Nanobody against an acylphosphatase: what each mutation does at the interface

The target is an acylphosphatase, a small enzyme that hydrolyses acylphosphates; the sequence below may be only one domain of it. The binder is a nanobody of 116 residues. Every structure and every binding effect here was computed, and nothing was measured in a lab.

Target sequence: MKAVHIIVHGVVQGVGFRYFVWRRARAYNIHGWVRNRPDGTVEILAQGEEGMLNEFIKEVKIGPPAAHVTRVDIQESSPDFTLNDFEIRF

Starting nanobody: EVQLQASGGGLVQAGGSLRLSCAASRSVSEMEAVGWYRQAPGKQRELVASIMKGGEIFYPDSVKGRFAISRDNAENTVYLQMNSLKPEDTAVYYCNTELGRRKEFWGQGTQVTVSS

This is the structural model for those sequences.
Amino acid sequence: MKAVHIIVHGVVQGVGFRYFVWRRARAYNIHGWVRNRPDGTVEILAQGEEGMLNEFIKEVKIGPPAAHVTRVDIQESSPDFTLNDFEIRF
Amino acid sequence: EVQLQASGGGLVQAGGSLRLSCAASRSVSEMEAVGWYRQAPGKQRELVASIMKGGEIFYPDSVKGRFAISRDNAENTVYLQMNSLKPEDTAVYYCNTELGRRKEFWGQGTQVTVSS
């Protein structure tokens, strides 16, 4: 079990990014959450099997068609075993 | 700027159906994404259906097979068809659209009540 905290920069809000992330997280069995931050970034807490998590991160760096990802900040974090699903948070 | 008008809520018996509508003041073909959310008393707002501009559709397991989202470009409306309704589907339902360039808009909620 590996966990990461991700901040996605660019044209990433208002472009379906949270839905894109949610679908990809469920496809790779990633638990955690995604939210829009007031500063215009997308914040993700993601945890799962390391290989699947690495593939999920690759998808996040691409984003949906309308997005333009300019930077992805990734920091390793401690797994939170209370996270049993993947959610959009507000 | 876009205005969203959600409608179609009401009281229905368990096992019944409702169709929610989210009428938009602008073309729904311009929307990068549309989501339907619900919020029951004492719970956080949760996603129940989404449709992307490219046609990709997603449902959480709790409603998959029972709910269907669709777009009608001629009517500038997004629908949520809700079948096989259960008391736990009781909530205020909201529609949301994303129009690009950080633009996100919410409709007013419509109450759905499912009696046992």

Numbering simply runs along each chain, so the nanobody numbers are not Kabat or IMGT numbers.

In the starting design, the nanobody sat over a target helix carrying Arg18, Tyr19, Trp22, Arg23 and Arg26, and over the neighbouring loop from Gly10 to Gly16. Tyr19 was the hub: binder residues Ala33, Tyr37, Leu47, Ser50 and Met52 all packed against it. CDR2 also supplied Phe58, which lay against Trp22, Arg23 and Arg26, and Glu56, which formed a salt bridge with Arg23. In CDR3, Glu98 and Glu104 both paired with Arg18, while Gly100 and Arg102 made backbone-to-backbone hydrogen bonds with Gly14 and Gln13. This was the first baseline.

1. Glu56→Asp, in CDR2, is predicted to be tolerated, with computed binding about level with the baseline. Glu56 had packed on target Arg23 and formed a salt bridge with it. Asp56 kept the salt bridge but lost the packing. Both side chains are negative, which probably matters most beside an arginine. The baseline stayed as it was.

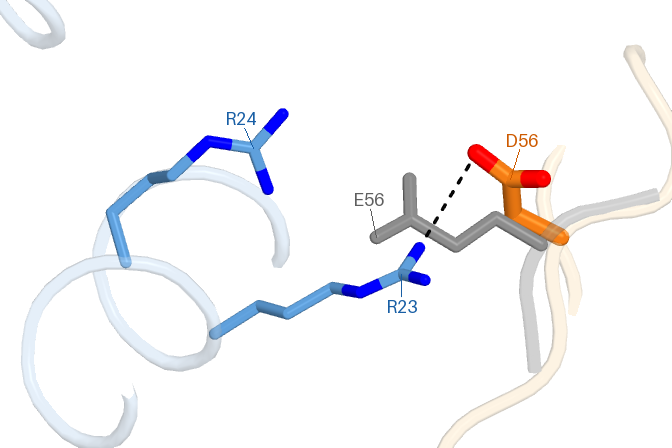
Glu56→Asp near target Arg23 and Arg24, with the old side chain in gray, the new one in orange and the target's residues in blue. Only one of the repeated predictions is pictured each time, with dashes for its possible hydrogen bonds; only those that persist from model to model count as bonds in the text.

2. Glu104→Asp, late in CDR3, is predicted to be strongly damaging. The salt bridge to target Arg18 was still there in the model, but binder Arg102 lost its backbone pairing with Gln13. The shorter acid may hold Arg18 less comfortably, though the contacts alone don't account for so large a drop. The baseline was kept.

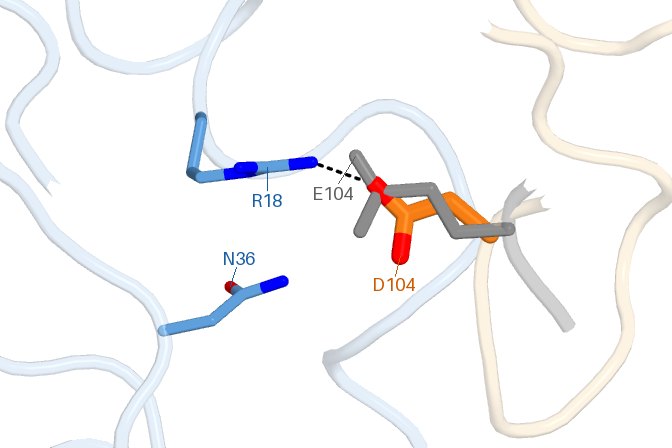
Glu104→Asp, shown with target Arg18 and Asn36.

3. Met52→Asp/Arg101→Lys paired a CDR2 change with a CDR3 one, and the modelled interaction got weaker. Met52 had packed on target Gly16 and Tyr19; Asp52 gave that up for a salt bridge with Arg23. Residue 101 only grazed Gln13 and Val15 before and after. Elsewhere, Pro60 lost its packing on Trp22, and Arg102 swapped its packing on Gln13 for a hydrogen bond to the backbone of Gly10. A charged group is probably a poor replacement for a greasy one against Tyr19, but the two mutations weren't separated here. The baseline held.

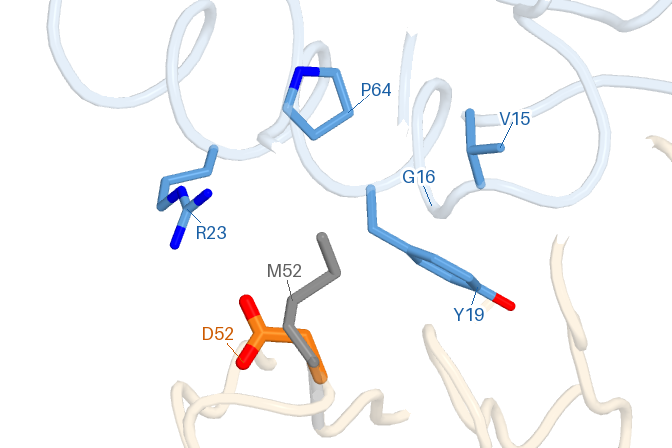
Met52→Asp, with target Val15, Gly16, Tyr19, Arg23 and Pro64.

4. Phe58→Ile, in CDR2, is predicted to be advantageous, and this design became the new baseline. Phe58 had packed on target Trp22, Arg23 and Arg26. Ile58 packed on Tyr19 and Trp22 instead, leaving the arginines. Packing by Pro60 on Trp22 and by Arg102 on Gln13 was lost, so the gain didn't come from more contacts. A plausible reading is that a smaller aliphatic side chain suits this spot better than a bulky ring.

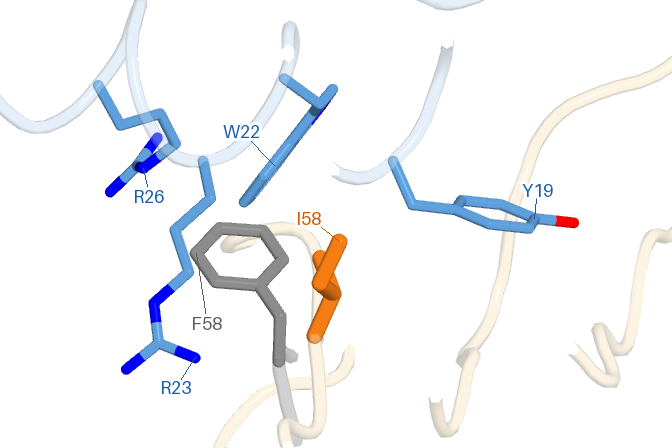
Phe58→Ile, with target Tyr19, Trp22, Arg23 and Arg26.

5. Ile58→Val/Leu99→Met came out neutral: computed binding barely moved from the new baseline. Val58 still packed on Trp22 but traded Tyr19 for Arg23. Residue 99, in CDR3, brushed Gly14 in both versions. Valine is also a compact aliphatic, which fits the idea that position 58 accepts this class, although an effect of one mutation could be masking the other's. Neither was carried forward.

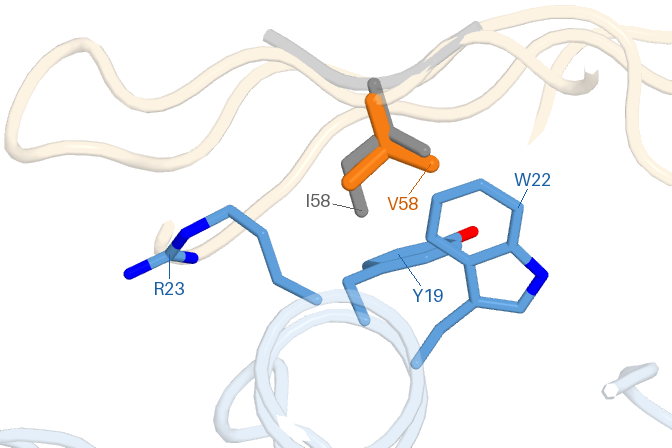
Ile58→Val, with target Tyr19, Trp22 and Arg23.

6. Glu56→Asp came up again, now on the Ile58 baseline, and is once more predicted to be harmless. This time the contacts changed the other way round: Asp56 kept its packing on target Arg23 but lost the salt bridge. An acid close to Arg23 may be enough here, without one exact contact. The baseline didn't change.

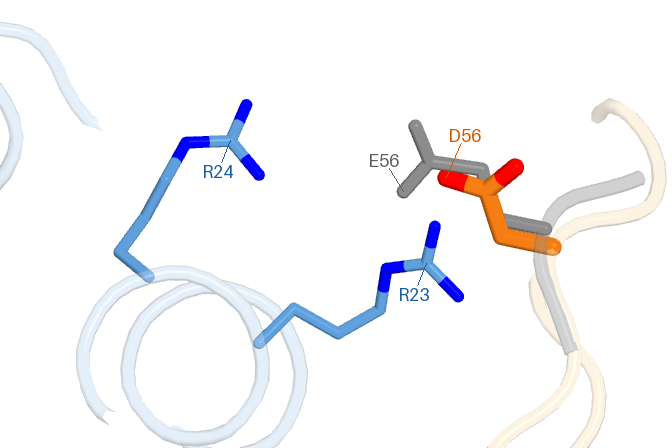
Glu56→Asp on the Ile58 background, with target Arg23 and Arg24.

7. Glu98→Ser, in CDR3, brought a large predicted loss. Glu98 had been doing several jobs: a salt bridge with target Arg18, packing on Gly14, and hydrogen bonds to the backbone of Gly14, Val15 and Gly16. With Ser98, the model no longer settled on a reliable complex, so there are no new contacts to compare. Serine is small and uncharged, so it can't pair with Arg18 as the acid did, which is the likely problem. Glu98 stayed.

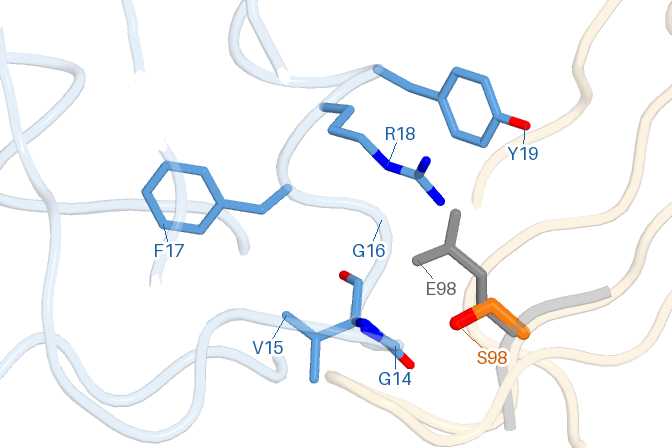
Glu98→Ser laid onto the earlier design's pose, with target Gly14, Val15, Gly16, Phe17, Arg18 and Tyr19.

8. Gly35→Arg/Tyr59→Arg is predicted to be severely harmful. Gly35, in CDR1, had lightly touched target Tyr19, and Tyr59, in CDR2, had lightly touched Trp22. The double mutant gave no trustworthy binding pose. Two large positive side chains facing an arginine-rich surface look like a bad match, but this design can't say which one did the harm. The baseline remained.

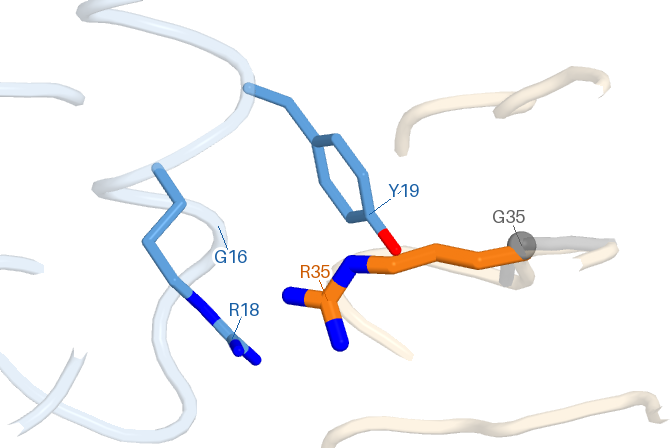
Gly35→Arg laid onto the earlier design's pose, with target Gly16, Arg18 and Tyr19.

9. Met52→Leu, made alone in CDR2, lowered computed binding. Met52 had packed on target Gly16 and Tyr19, whereas Leu52 reached only Tyr19. Both residues are hydrophobic, so greasiness by itself isn't enough; the longer methionine probably covers this patch better. Met52 was retained.

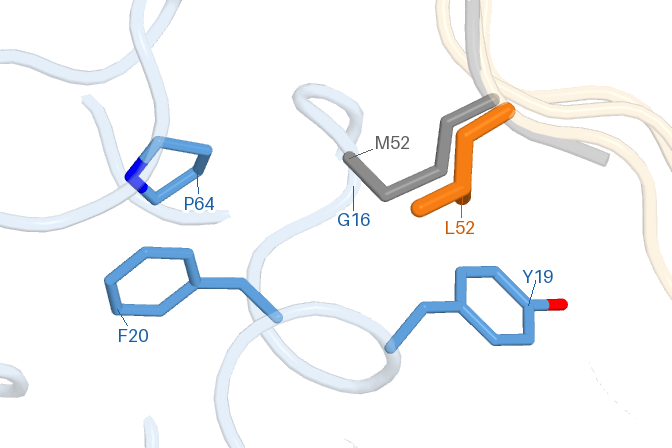
Met52→Leu, with target Gly16, Tyr19, Phe20 and Pro64.

10. Ile57→Trp/Arg101→Lys left the prediction essentially unchanged. Ile57, in CDR2, had only skimmed target Arg23; Trp57 made a hydrogen bond to it through its backbone, and neighbouring Ile58 now packed on Arg23 too. Lys101 kept the same light touches on the Val11 to Val15 loop as Arg101, and the same positive charge. The added contacts brought no predicted benefit, and the contacts don't explain why. The baseline stood.

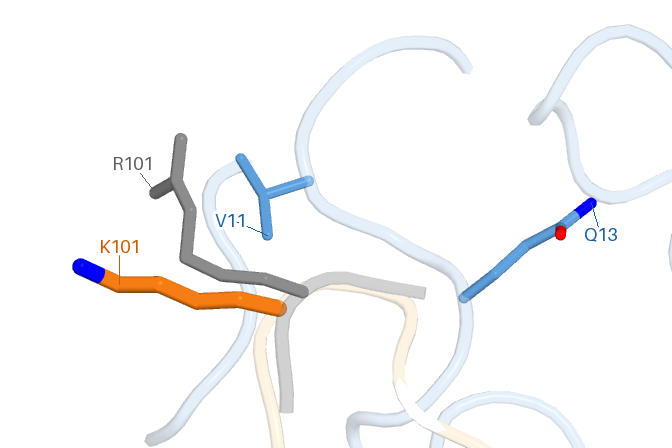
Arg101→Lys, with target Val11 and Gln13.

11. Val34→Met/Met52→Leu is predicted to be damaging. Val34, in CDR1, had no steady contact with the target, and neither did Met34. Leu52 again kept Tyr19 and lost Gly16, just as it had alone. The weaker result is therefore likely to come at least partly from position 52, though a contribution from Met34 can't be excluded. The baseline was unchanged.

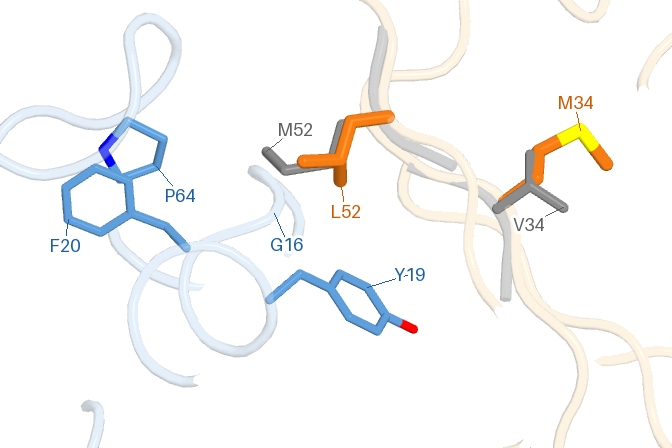
Met52→Leu and Val34→Met, with target Gly16, Tyr19, Phe20 and Pro64.

12. Glu56→Gln/Gly100→Pro produced a sharp predicted loss, with no dependable pose. Glu56 had held target Arg23 by packing and a salt bridge, and glutamine has no charge to offer it. Gly100, in CDR3, had paired backbone to backbone with Gly14, a role proline's restricted backbone may not fill. Either change could be responsible, and nothing here separates them. Both original residues stayed.

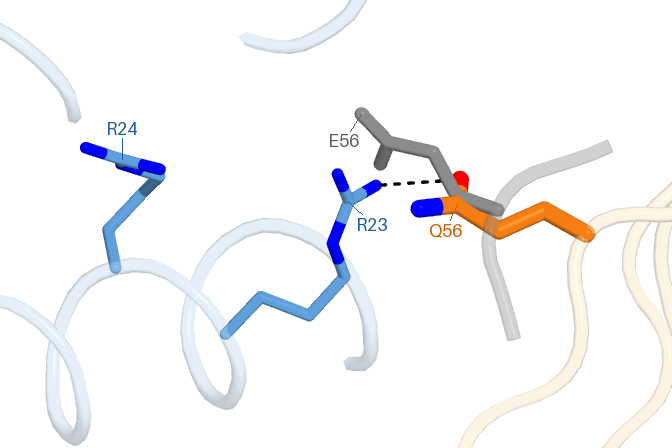
Glu56→Gln, with target Arg23 and Arg24.

13. Ser50→Gly/Ile58→Leu, both in CDR2, raised computed binding, and the pair was carried forward as the new baseline. Leu58 packed on target Tyr19 and Trp22, as Ile58 had, and added Arg23. Gly50 now only skimmed Tyr19, where Ser50 had packed. Gly35 gained a backbone hydrogen bond to Tyr19, while Met52 lost Gly16. Leucine's extra reach is an appealing explanation, but the credit belongs to the pair, since neither mutation was tested alone.

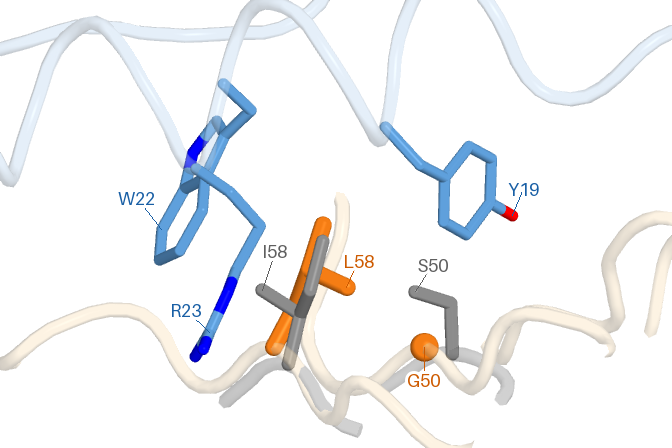
Ile58→Leu and Ser50→Gly, with target Tyr19, Trp22 and Arg23.

14. Ile57→Ala, in CDR2, is predicted to be harmful. In this baseline Ile57 made a backbone hydrogen bond to target Arg23; Ala57 had no steady contact at all. The Gly35 bond to Tyr19 and a Glu56 salt bridge with Arg24 also vanished, although Met52 regained Gly16. The small alanine may let this stretch of CDR2 settle differently. Ile57 was kept.

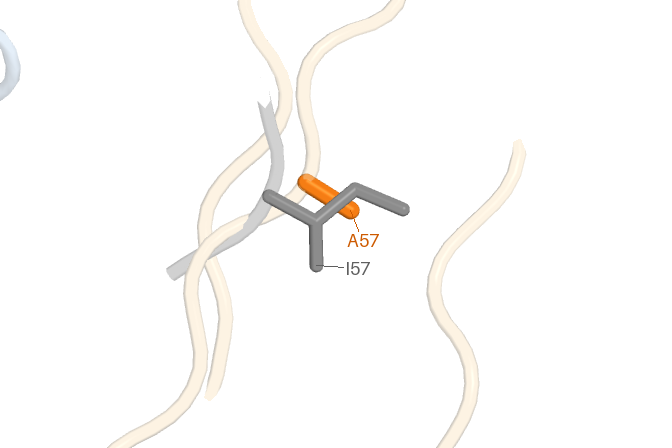
Ile57→Ala, where no target residue is close enough to be drawn.

15. Leu58→Arg is predicted to be badly damaging. Leu58 had packed on target Tyr19, Trp22 and Arg23. Arg58 kept the last two but placed its positive charge close to Arg23's. Gly35's bond to Tyr19, Met52's packing on Phe20 and the Glu56 to Arg24 salt bridge all went as well. Repulsion between like charges is the likeliest cause. The baseline stayed put.

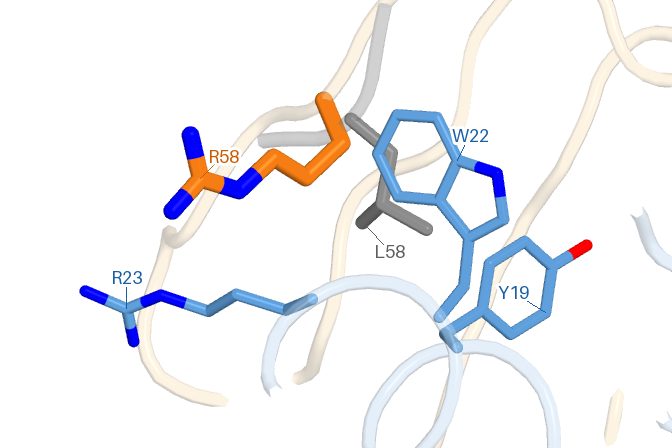
Leu58→Arg, with target Tyr19, Trp22 and Arg23.

16. Leu99→Phe/Arg102→Thr, both in CDR3, is predicted to be tolerated. Residue 99 just touched target Gly14 either way. Arg102 had bonded to the backbone of Gly10 and paired with Gln13 through its own backbone; Thr102 paired with Gly14 instead, replacing Gly100 there. Glu98 also picked up packing on Tyr19. These gains may have offset the losses. With no predicted improvement, neither mutation was adopted.

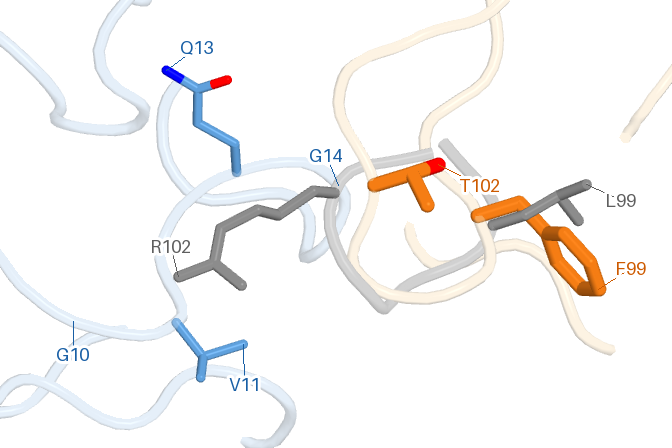
Arg102→Thr and Leu99→Phe, with target Gly10, Val11, Gln13 and Gly14.

17. Gly35→Arg, this time alone, caused a large drop in computed binding. Gly35 had made a backbone hydrogen bond to target Tyr19, and the arginine version gave no convincing pose. A long, charged side chain probably can't be accommodated where glycine has none. This shows that Arg35 is damaging by itself, at least on this baseline, which was left as it was.

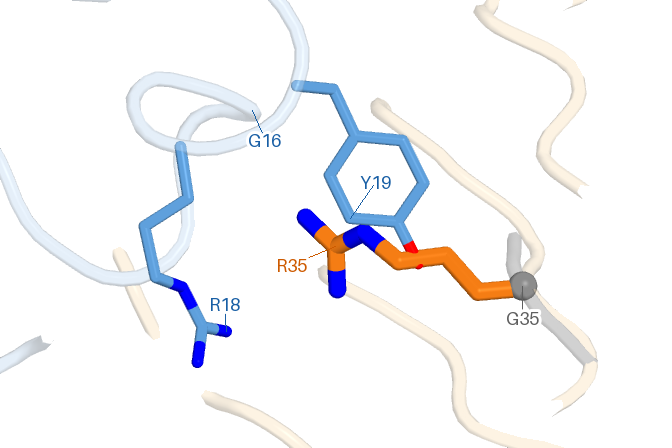
Gly35→Arg laid onto the earlier design's pose, with target Gly16, Arg18 and Tyr19.

18. Leu58→Tyr made the modelled interaction much weaker, despite a longer contact list. Tyr58 packed on target Tyr19, Trp22, Glu87 and Ile88, and bonded to the backbone of Ile88. Meanwhile Tyr37 switched its hydrogen bond from Tyr19 to Arg18, Gly35 lost its bond to Tyr19, and Met52 lost Phe20. The bulky ring seems to have rearranged the surrounding interface at a net cost. Leu58 stayed.

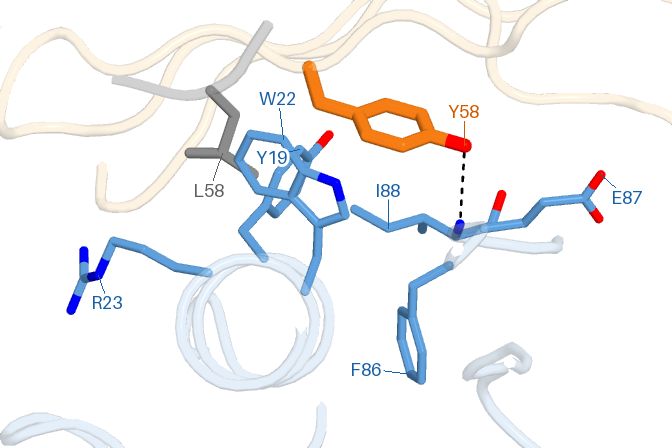
Leu58→Tyr, with target Tyr19, Trp22, Arg23, Phe86, Glu87 and Ile88.

19. Met52→Tyr/Arg102→Leu is predicted to be damaging. Tyr52 kept target Tyr19 and Phe20 and added Pro64, while Leu102 kept its backbone pairing with Gln13 but lost the bond to Gly10. Backbone hydrogen bonds from Gly35 to Tyr19 and from Ile57 to Arg23 disappeared too. The new packing evidently didn't compensate, and the two mutations can't be told apart. The baseline survived.

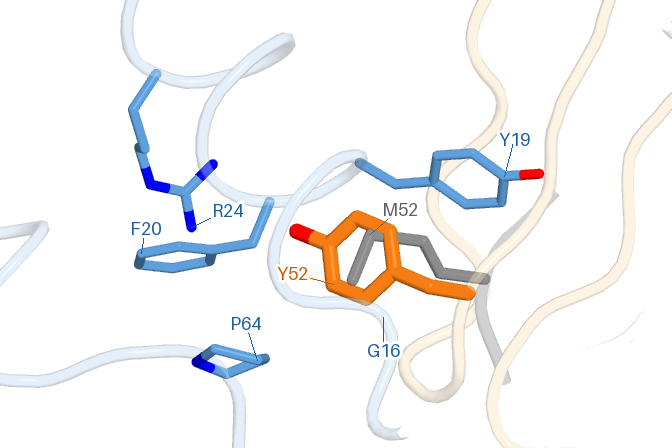
Met52→Tyr, with target Gly16, Tyr19, Phe20, Arg24 and Pro64.

The best design overall was therefore the one carrying Ser50→Gly and Phe58→Leu relative to the start, with a large predicted gain over it and a confidently modelled interface.

Final nanobody: EVQLQASGGGLVQAGGSLRLSCAASRSVSEMEAVGWYRQAPGKQRELVAGIMKGGEILYPDSVKGRFAISRDNAENTVYLQMNSLKPEDTAVYYCNTELGRRKEFWGQGTQVTVSS

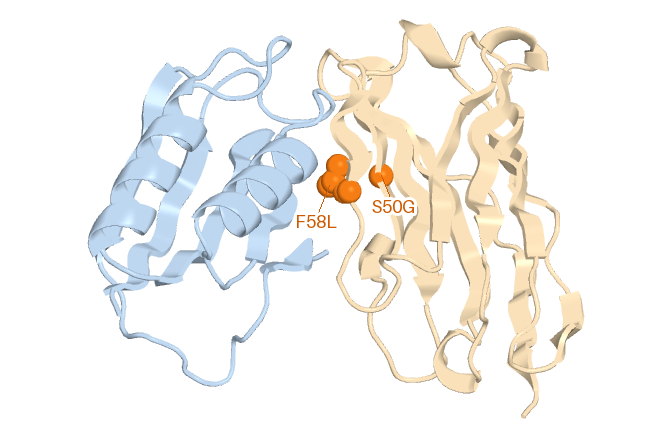
The whole final complex, with the target in pale blue, the binder in pale orange, and the side chains that differ from the start as orange spheres.

What does this target want from a binder? The predictions favor a hydrophobic centre ringed by acids. At position 58, facing Tyr19 and Trp22, a mid-sized aliphatic side chain is favored: isoleucine beat phenylalanine, leucine did better still alongside Gly50, and valine looked acceptable in a pair. Tyrosine and arginine there were both strongly unfavorable. Position 52 favors methionine; leucine was worse alone, and aspartate and tyrosine were worse in pairs.

Around that centre, the target's arginines call for negative charge. Glu98 and Glu104 both face Arg18, and neither serine at 98 nor the shorter aspartate at 104 was a good substitute. Position 56, near Arg23 and Arg24, is more forgiving: either acid will do, while glutamine remains doubtful because it was only seen with Pro100.

Position 35 should stay glycine rather than take on an arginine. Ile57 is better than alanine, and tryptophan was tolerated there in a pair. Gly100 pairs with the Gly14 backbone, so proline is a risk, though an unproven one. Positions 99 and 101 touch the target only lightly and seem to matter less. Arg102 may be replaceable too, since threonine was tolerated beside Phe99. Above all, avoid adding positive charge near the arginines, and don't judge a mutation by its number of contacts: Tyr58 gained several and was still predicted to bind far worse.